The starting design was a minibinder of 88 residues that laid its third and fourth helices against an HNH domain-containing protein.

Target sequence: MPGIVTEYNNICIFCGKPTNIEHHLIYGNGRRKLADEDGLIVPCCADCHTLGRNTEKIHGNPKAEKMSKMMGQLAYEAYIGNRENFRRRYGESYL

Starting design: NKKLRNRLRNKLRKVLKDGGFSEKDINEIVDILFPDKDVSKREKLKRFLKALKKINMKFKKFIGKGDDEIMEEAIDILIEILKLIGQQ

This is the structural model for those sequences.
């Protein structure tokens, strides 16, 4: 089942390769569970998730991690609640 | 925001050109990210994800040795576009 961000769950949002891996857009300090509950997940192949080059993967790439969290917050704000609700739930605003 | 929007549009065109994208691909990506009419935040996010995939797929095709700086610049521009969407 896809989350609330994409209408699909079997194609990497970053490179278009087939995948069954989910990336939680917001994580760290217990926030991964909140993102899971809120459906802030996207399909992401292994190379884009953890195994690729530093500039091509999310984990370990500070700019990509920032972009991921910003997309997660935008999805929350588009479908769930406002920025104030997000800040209260996730502890900060990435926008 | 109109001035910032136009500046980001121009920066995106330049970085994609530097990244080896064709004028056709650049126009397609820019039109996705910068629609002529006002659209909802949901639609802007959908468009952002569509453009991100197109950009990343093409960068992986064209990225050779030493092109990390162009990719980092593209990510910086995409982050600024996300900030713009978030202010809507």
């Amino acid at each position: 089942m896809p989350g609330i961000v994409t209408e699909y769950n079997n194609i990497c949002i970053f490179c278009g390769k087939p995948t069954n891996i989910e990336h939680h857009l917001i994580y760290g300090n217990g926030r991964r569970k909140l993102a899971d509950e809120d459906g802030l997940i996207v399909p992401c192949c292994a190379d884009c998730h953890t195994l690729g080059r530093n500039t091509e993967k999310i984990h370990g790439n500070p700019k990509a991690e920032k972009m991921s969290k910003m997309m997660g917050q935008l999805a929350y704000e588009a479908y769930i609640g406002n920025r104030e609700n997000f800040r209260r739930r996730y502890g900060e605003s990435y926008l | 925001n109109k001035k910032l929007r136009n500046r980001l549009r121009n920066k995106l065109r330049k970085v994609l050109k530097d990244g080896g994208f064709s004028e056709k691909d650049i126009n397609e990506i820019v039109d996705i990210l910068f629609p002529d009419k006002d659209v909802s935040k949901r639609e802007k996010l959908k468009r952002f994800l569509k453009a991100l995939k197109k950009i990343n797929m093409k960068f992986k095709k064209f990225i050779g040795k030493g092109d990390d700086e162009i990719m980092e610049e593209a990510i910086d521009i995409l982050i600024e576009i996300l900030k713009l969407i978030g202010q809507q």

The binder's Leu45, Phe48, Leu52, Leu78, Ile79, Leu82 and Ile85 covered a nonpolar helical face formed by the target's Met67, Met70, Met71 and Leu74. Its third helix also ran past the target's loop at Ile13 to Cys15, and salt bridges flanked the interface. All structures and binding outcomes described here came from a predictive model, not from measurement.

The first trial combined Ile75Ser and Leu82Arg in the fourth helix. Ile75 had rested on the target's Lys63, and Leu82 among its Met67, Met70, Met71 and Leu74. Predicted binding was far weaker, and the starting design remained the baseline, the best design so far. The model could not place the variant reliably. Burying a charge among nonpolar side chains was the likely cost, though the serine may have contributed.

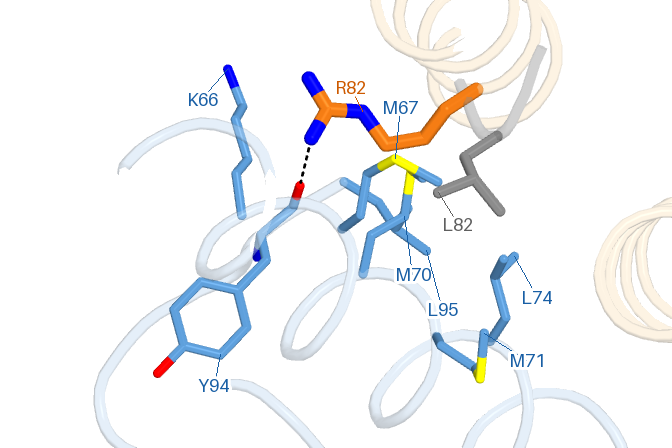
Leu82Arg, with the old side chain gray, the new one orange and the target's residues, including Met67, Met70, Met71 and Leu74, blue. Here and below, any dashes link polar atoms that lie close in one sampled model; the text goes by what most predictions agree on, which may be fewer bonds.

Asp68Gln and Ile85His followed on the same helix. Asp68 had no stable partner, while Ile85 lay against the target's Leu74. The calculation showed little difference, and the baseline stood. Glutamine grazed the target's Thr55 and histidine only brushed Leu74, suggesting that close packing at position 85 was dispensable.

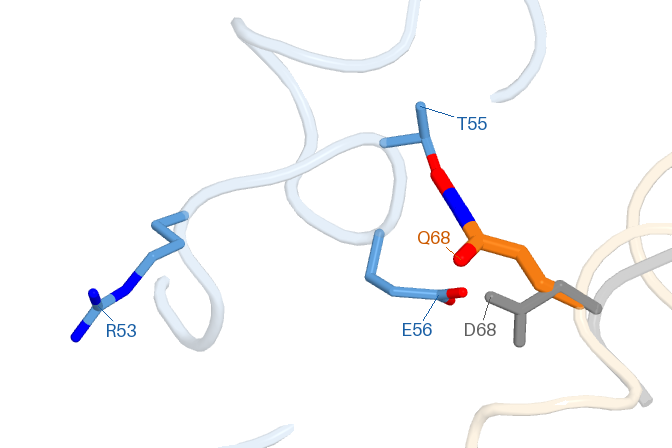
Asp68Gln beside the target's Arg53, Thr55 and Glu56.

Next came Arg42Leu, Lys46Ser and Gly86Leu. Arg42 had lain on the target's Ala78 and Tyr79, hydrogen-bonding to the Ala78 backbone; Lys46 had paired with the target's Glu7, and the Gly86 backbone with its Arg83. The result was a large predicted loss. Leu42 kept the packing without the hydrogen bond, and Ser46 lost the salt bridge. Leu86 reached the target's Met70, Gln73, Leu74 and Leu95, but the binder's Leu82 parted from Leu74. Lost polar bonds or crowding could have been responsible.

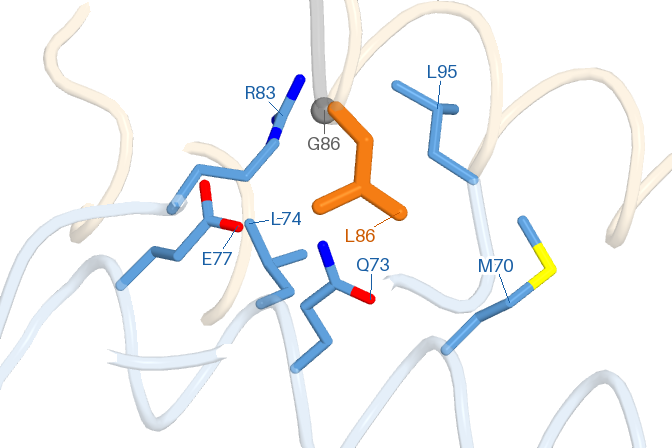
Gly86Leu among the target's Met70, Gln73, Leu74, Arg83 and Leu95.

Leu82Tyr was then paired with Lys83Ser. Leu82 occupied the target's methionine patch, and Lys83 leaned on the target's Met70 near the like charge of its Lys66. The calculation strongly disfavored the pair. Tyrosine held the target's Met70, Met71 and Leu74 but missed Met67, and serine scarcely reached Met70. A rigid, hydroxyl-tipped ring probably fitted the patch less well than leucine.

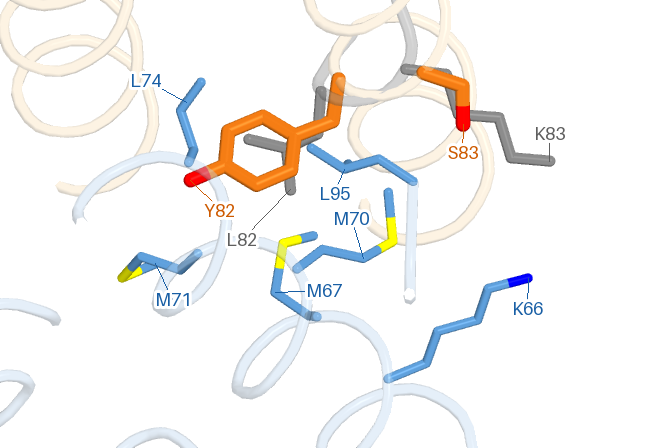
Leu82Tyr and Lys83Ser facing the target's Lys66, Met67, Met70, Met71 and Leu74.

Lys46Glu, Leu52Met and Lys60Arg all fell in the third helix. Lys46 bridged to the target's Glu7, Leu52 nestled against its Phe14, Met67 and Met71, and Lys60 skimmed its Cys15 and Cys48. Predicted binding was essentially unchanged, so the baseline was kept. Methionine preserved all of leucine's partners, and arginine settled on the target's Cys15 and Glu56, near its positive Lys17. Glu46 gave up the salt bridge, which therefore seemed an unlikely sole cause of the earlier loss with Lys46Ser.

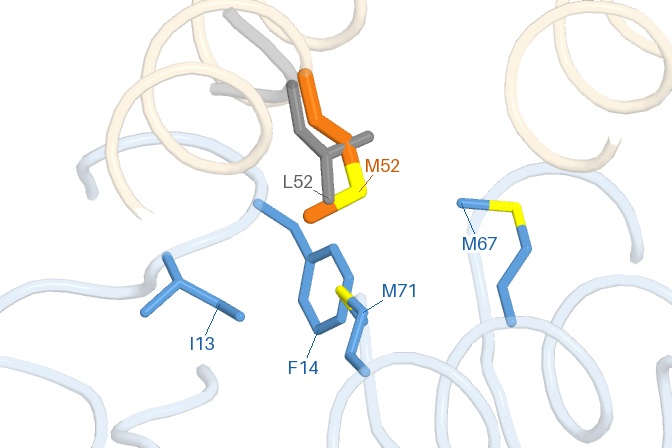
Leu52Met beside the target's Phe14, Met67 and Met71.

Another trial made Lys60Gln, Ile63Val and Asp68Ser. Of the old residues, only Lys60 touched the target, lightly, at Cys15 and Cys48. The variant was level with the baseline by the score and was set aside. Glutamine still grazed the target's Cys15 and the others found no lasting partner, so the interface was hardly altered.

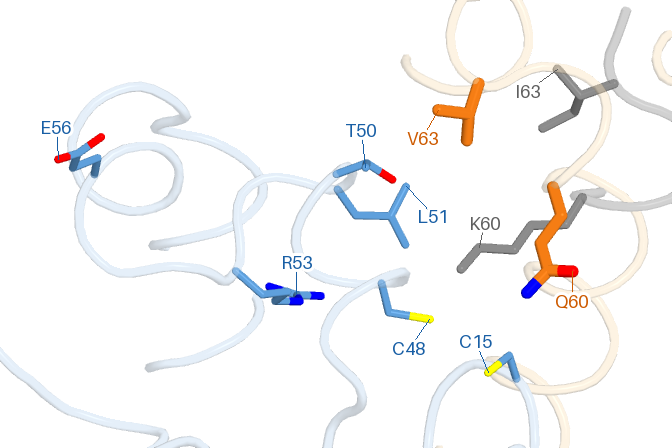
Lys60Gln and Ile63Val near the target's Cys15, Cys48, Arg53 and Glu56.

Lys53Leu and Ile63Glu replaced a lysine lying on the target's Ile13 and Phe14 and a loop residue with no regular contact. The pair was expected neither to help nor to hurt, and was not retained. Leucine kept both partners and added the target's Cys15, while glutamate formed a salt bridge with the target's Arg53. Exposed ion pairs compete with water, which may explain why this one brought no evident benefit.

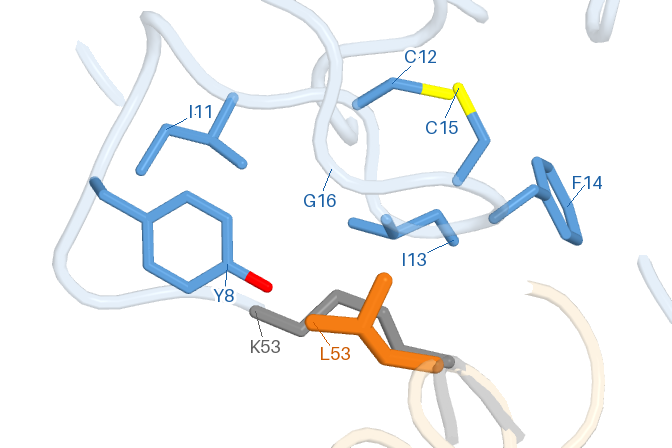
Lys53Leu against the target's Ile13, Phe14 and Cys15.

Lys41Arg accompanied Phe48Val. Lys41 had formed a salt bridge with the target's Glu77, close to its Arg83, and Phe48 had pressed on its Met71. A predicted loss followed. Arginine reproduced lysine's interactions, whereas valine fell out of contact. The missing ring was the likelier cause, since a short, branched side chain cannot span the same gap.

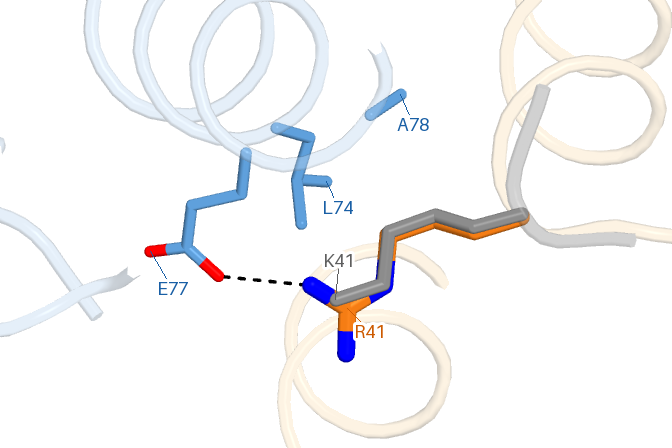
Lys41Arg near the target's Leu74, Glu77 and Ala78.

Ile63Tyr, Leu82Lys and Ile85Phe changed the unengaged loop residue, the leucine in the target's methionine patch and the isoleucine on its Leu74. This combination was far inferior by the score, with no dependable binding arrangement. As with arginine, a charge at position 82 was the chief suspect, although it was not tested alone.

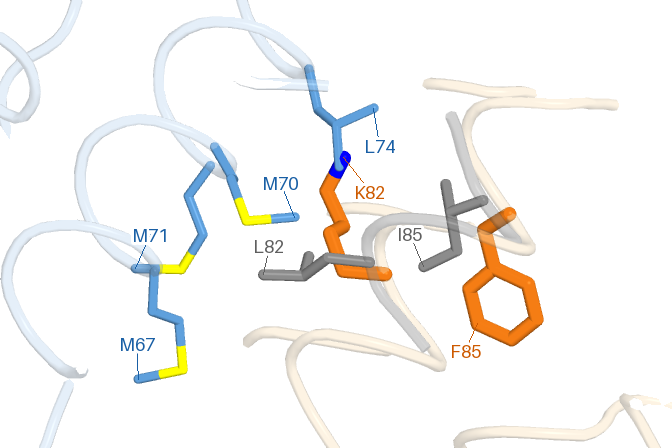
Leu82Lys and Ile85Phe, laid onto the baseline's pose, by the target's Met67, Met70, Met71 and Leu74.

Lys41Leu and Ile75Lys exchanged charged and nonpolar character at opposite ends of the interface. Lys41 lay between attraction to the target's Glu77 and repulsion from its Arg83, while Ile75 touched only its Lys63. Predicted binding was stronger, and this variant became the baseline. Leu41 packed on the target's Glu77 and Ala78. Lys75 stretched along the target's Lys63 and Met67 and hydrogen-bonded to its Asn61 and Thr55 backbone, and the binder's Met71 and Glu72 also engaged that loop. Lysine's long stem and polar tip seemed suited to this boundary between nonpolar and polar surface, though either mutation could have supplied the gain.

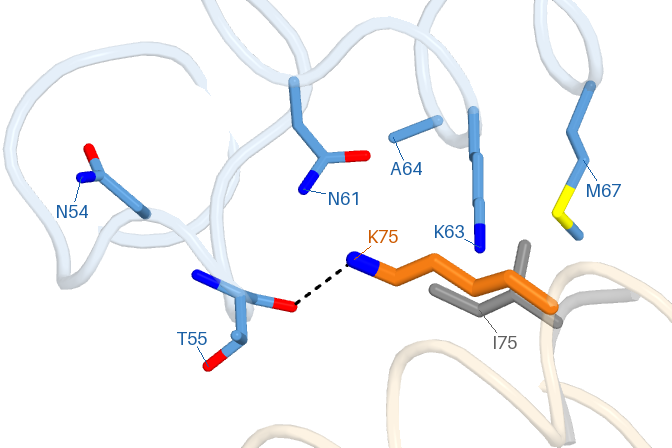
Ile75Lys among the target's Thr55, Asn61, Lys63 and Met67.

On this baseline, Phe48Ala and Met71Pro were tried. Phe48 now touched the target's Met67 and Met71, and the binder's own Met71 lay on the target's Thr55 and Glu56. The predicted loss was large. Neither replacement held a contact, the binder shifted, and its Leu45 and Leu52 left the target's Leu74 and Phe14, respectively. Alanine probably left a cavity, and proline may have strained the fourth helix.

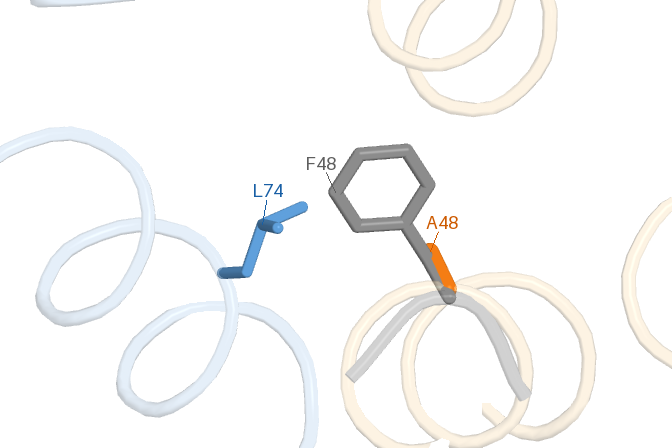
Phe48Ala near the target's Leu74, with the old binder laid onto the new pose.

Arg42Met, Leu49Asp and Gly64Tyr came next. Arg42 hydrogen-bonded to the target's Ala78 backbone, Leu49 skirted its Val5, Thr6, Ile13 and Met71, and Gly64 sat free in a loop. The set was expected to hurt binding. Methionine retained only the target's Tyr79, aspartate just reached its Ile13, and tyrosine found nothing. Like leucine before it, methionine could not supply arginine's hydrogen bond; a carboxylate near nonpolar surface may have added to the cost.

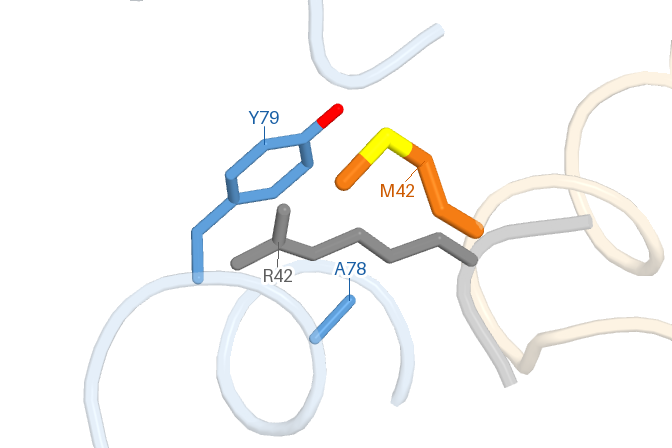
Arg42Met beside the target's Ala78 and Tyr79.

Phe48Leu, Leu82Trp and Ile85Val reshaped side chains that together covered the target's Met67, Met70, Met71 and Leu74. Predicted binding weakened greatly. Leu48 merely brushed the target's Leu74, tryptophan kept the methionines but lost Leu74, and valine made no lasting contact. The binder's Lys75 also lost its bond to the target's Asn61. All the replacements were hydrophobic, so shape apparently mattered as well as chemistry.

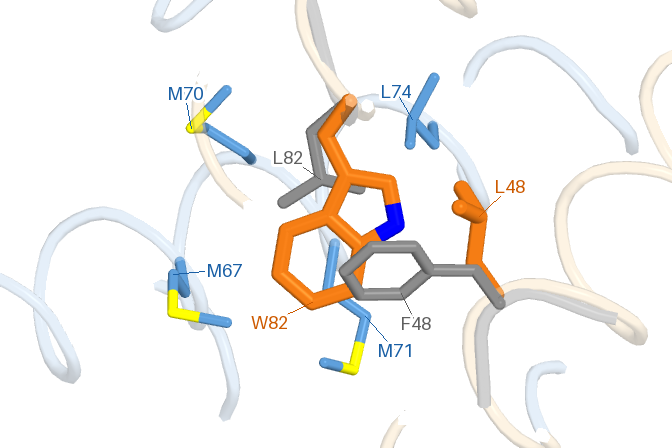
Leu82Trp and Phe48Leu against the target's Met67, Met70, Met71 and Leu74.

A further trial joined Met71Ser, Leu78Ile and Gly86Ala. The binder's Met71 rested on the target's Thr55 and Glu56, Leu78 on its Met67, and Gly86 bonded to its Arg83. The calculation disfavored the variant. Serine lost the loop, isoleucine kept its partner, and alanine traded the hydrogen bond for packing on the target's Leu95. New contacts arose at the target's Asp47 and Thr50, but the binder's Phe48 and Leu52 left the target's Met67, suggesting that central packing had been exchanged for less useful contacts at the rim.

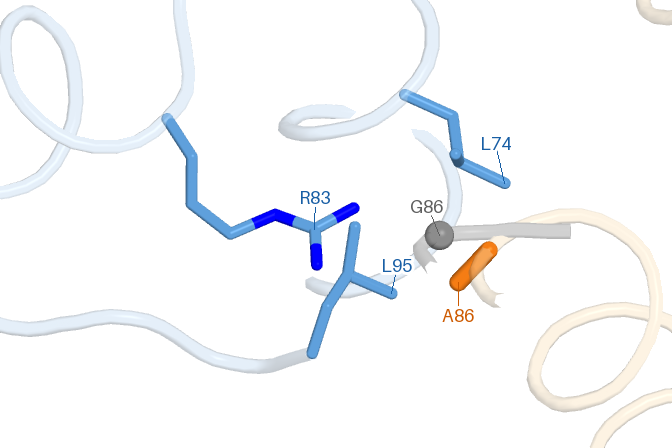
Gly86Ala near the target's Leu74, Arg83 and Leu95.

Leu41Lys and Lys75Ile restored the original residues, alongside Asn56Tyr. Leu41 had packed on the target's Glu77 and Ala78, Lys75 had bonded to its Thr55 and Asn61, and Asn56 to its Phe14 backbone. The variant was inferior to the baseline by the score. Lys41 regained its salt bridge, but Ile75 touched only the target's Lys63, and tyrosine lay on Phe14 without a hydrogen bond. Undoing the earlier gain could account for this, leaving the tyrosine's effect uncertain.

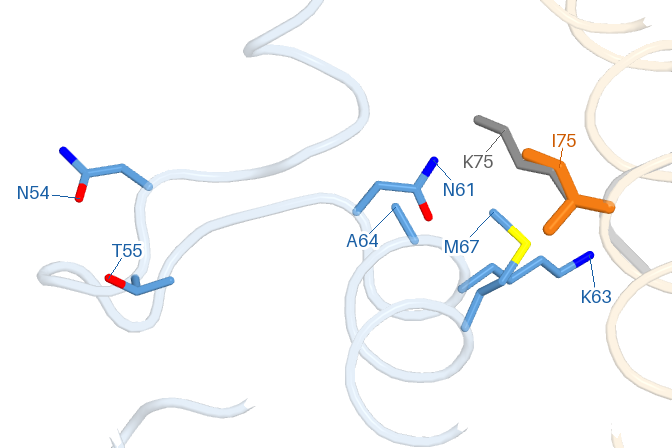
Lys75Ile among the target's Thr55, Asn61, Lys63 and Met67.

Asp38Lys, Lys53Pro and Met71Tyr altered a loop residue without target contact, a lysine on the target's Ile13, and the methionine on its Thr55 and Glu56. They gave a predicted gain and were carried forward. Lys38 remained free, proline packed on the target's Cys15, and tyrosine on its Thr55. The binder's Lys60 gained a salt bridge to the target's Glu56 and its Ile63 met the target's Arg53, although its Leu52 left the target's Met67. Proline usually disturbs a helix, but here a local adjustment may have brought these residues toward the target's loops. No single mutation could be credited.

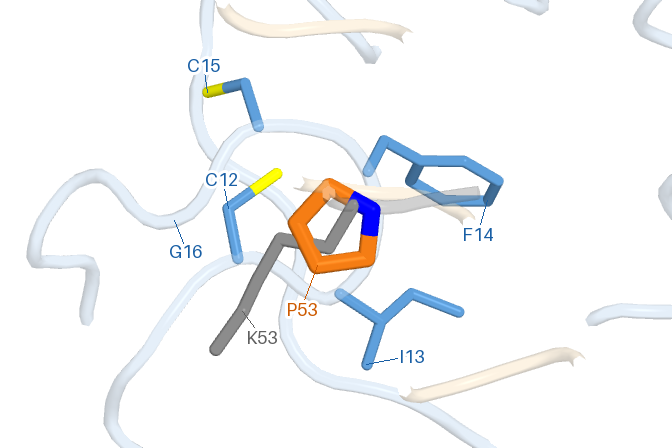
Lys53Pro beside the target's Ile13, Phe14 and Cys15.

This variant was the best overall, carrying Asp38Lys, Lys41Leu, Lys53Pro, Met71Tyr and Ile75Lys. Its interface was modelled with confidence, and its predicted binding was far stronger than the starting design's.

Final design: NKKLRNRLRNKLRKVLKDGGFSEKDINEIVDILFPDKKVSLREKLKRFLKALPKINMKFKKFIGKGDDEIYEEAKDILIEILKLIGQQ

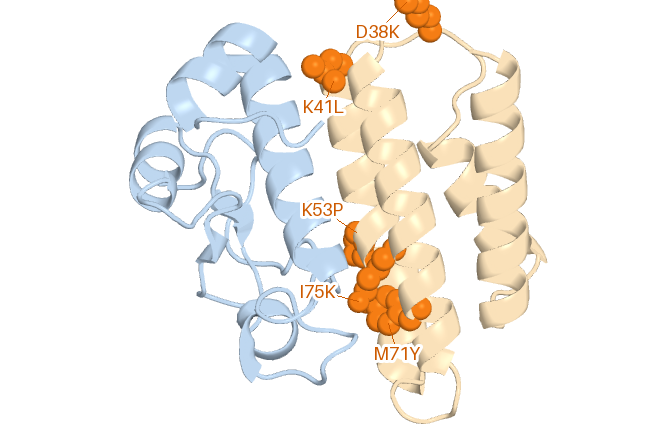
The whole final complex, with the target pale blue, the binder pale orange and the side chains that differ from the start as orange spheres.

For this target, the predictions favored a closely fitted nonpolar center over its Met67, Met70, Met71 and Leu74, with leucine at binder position 82 and phenylalanine at 48, supported by aliphatic residues at 45, 52, 78 and 79. At one end they favored leucine at 41, arginine at 42 bonding to the target's Ala78 backbone, and glycine at 86. At the other they favored lysine at 75 reaching the target's Thr55 and Asn61, a large side chain at 71, and proline at 53 beside the target's Cys15. Binder positions 60, 63 and 68 appeared tolerant, and salt bridges at the rim were no guarantee of a gain. Although mutations were always tested in groups, the calculations argued against charges or bulky rings at 82, smaller side chains at 48, serine or proline at 71, and replacements that gave up the hydrogen bond at 42.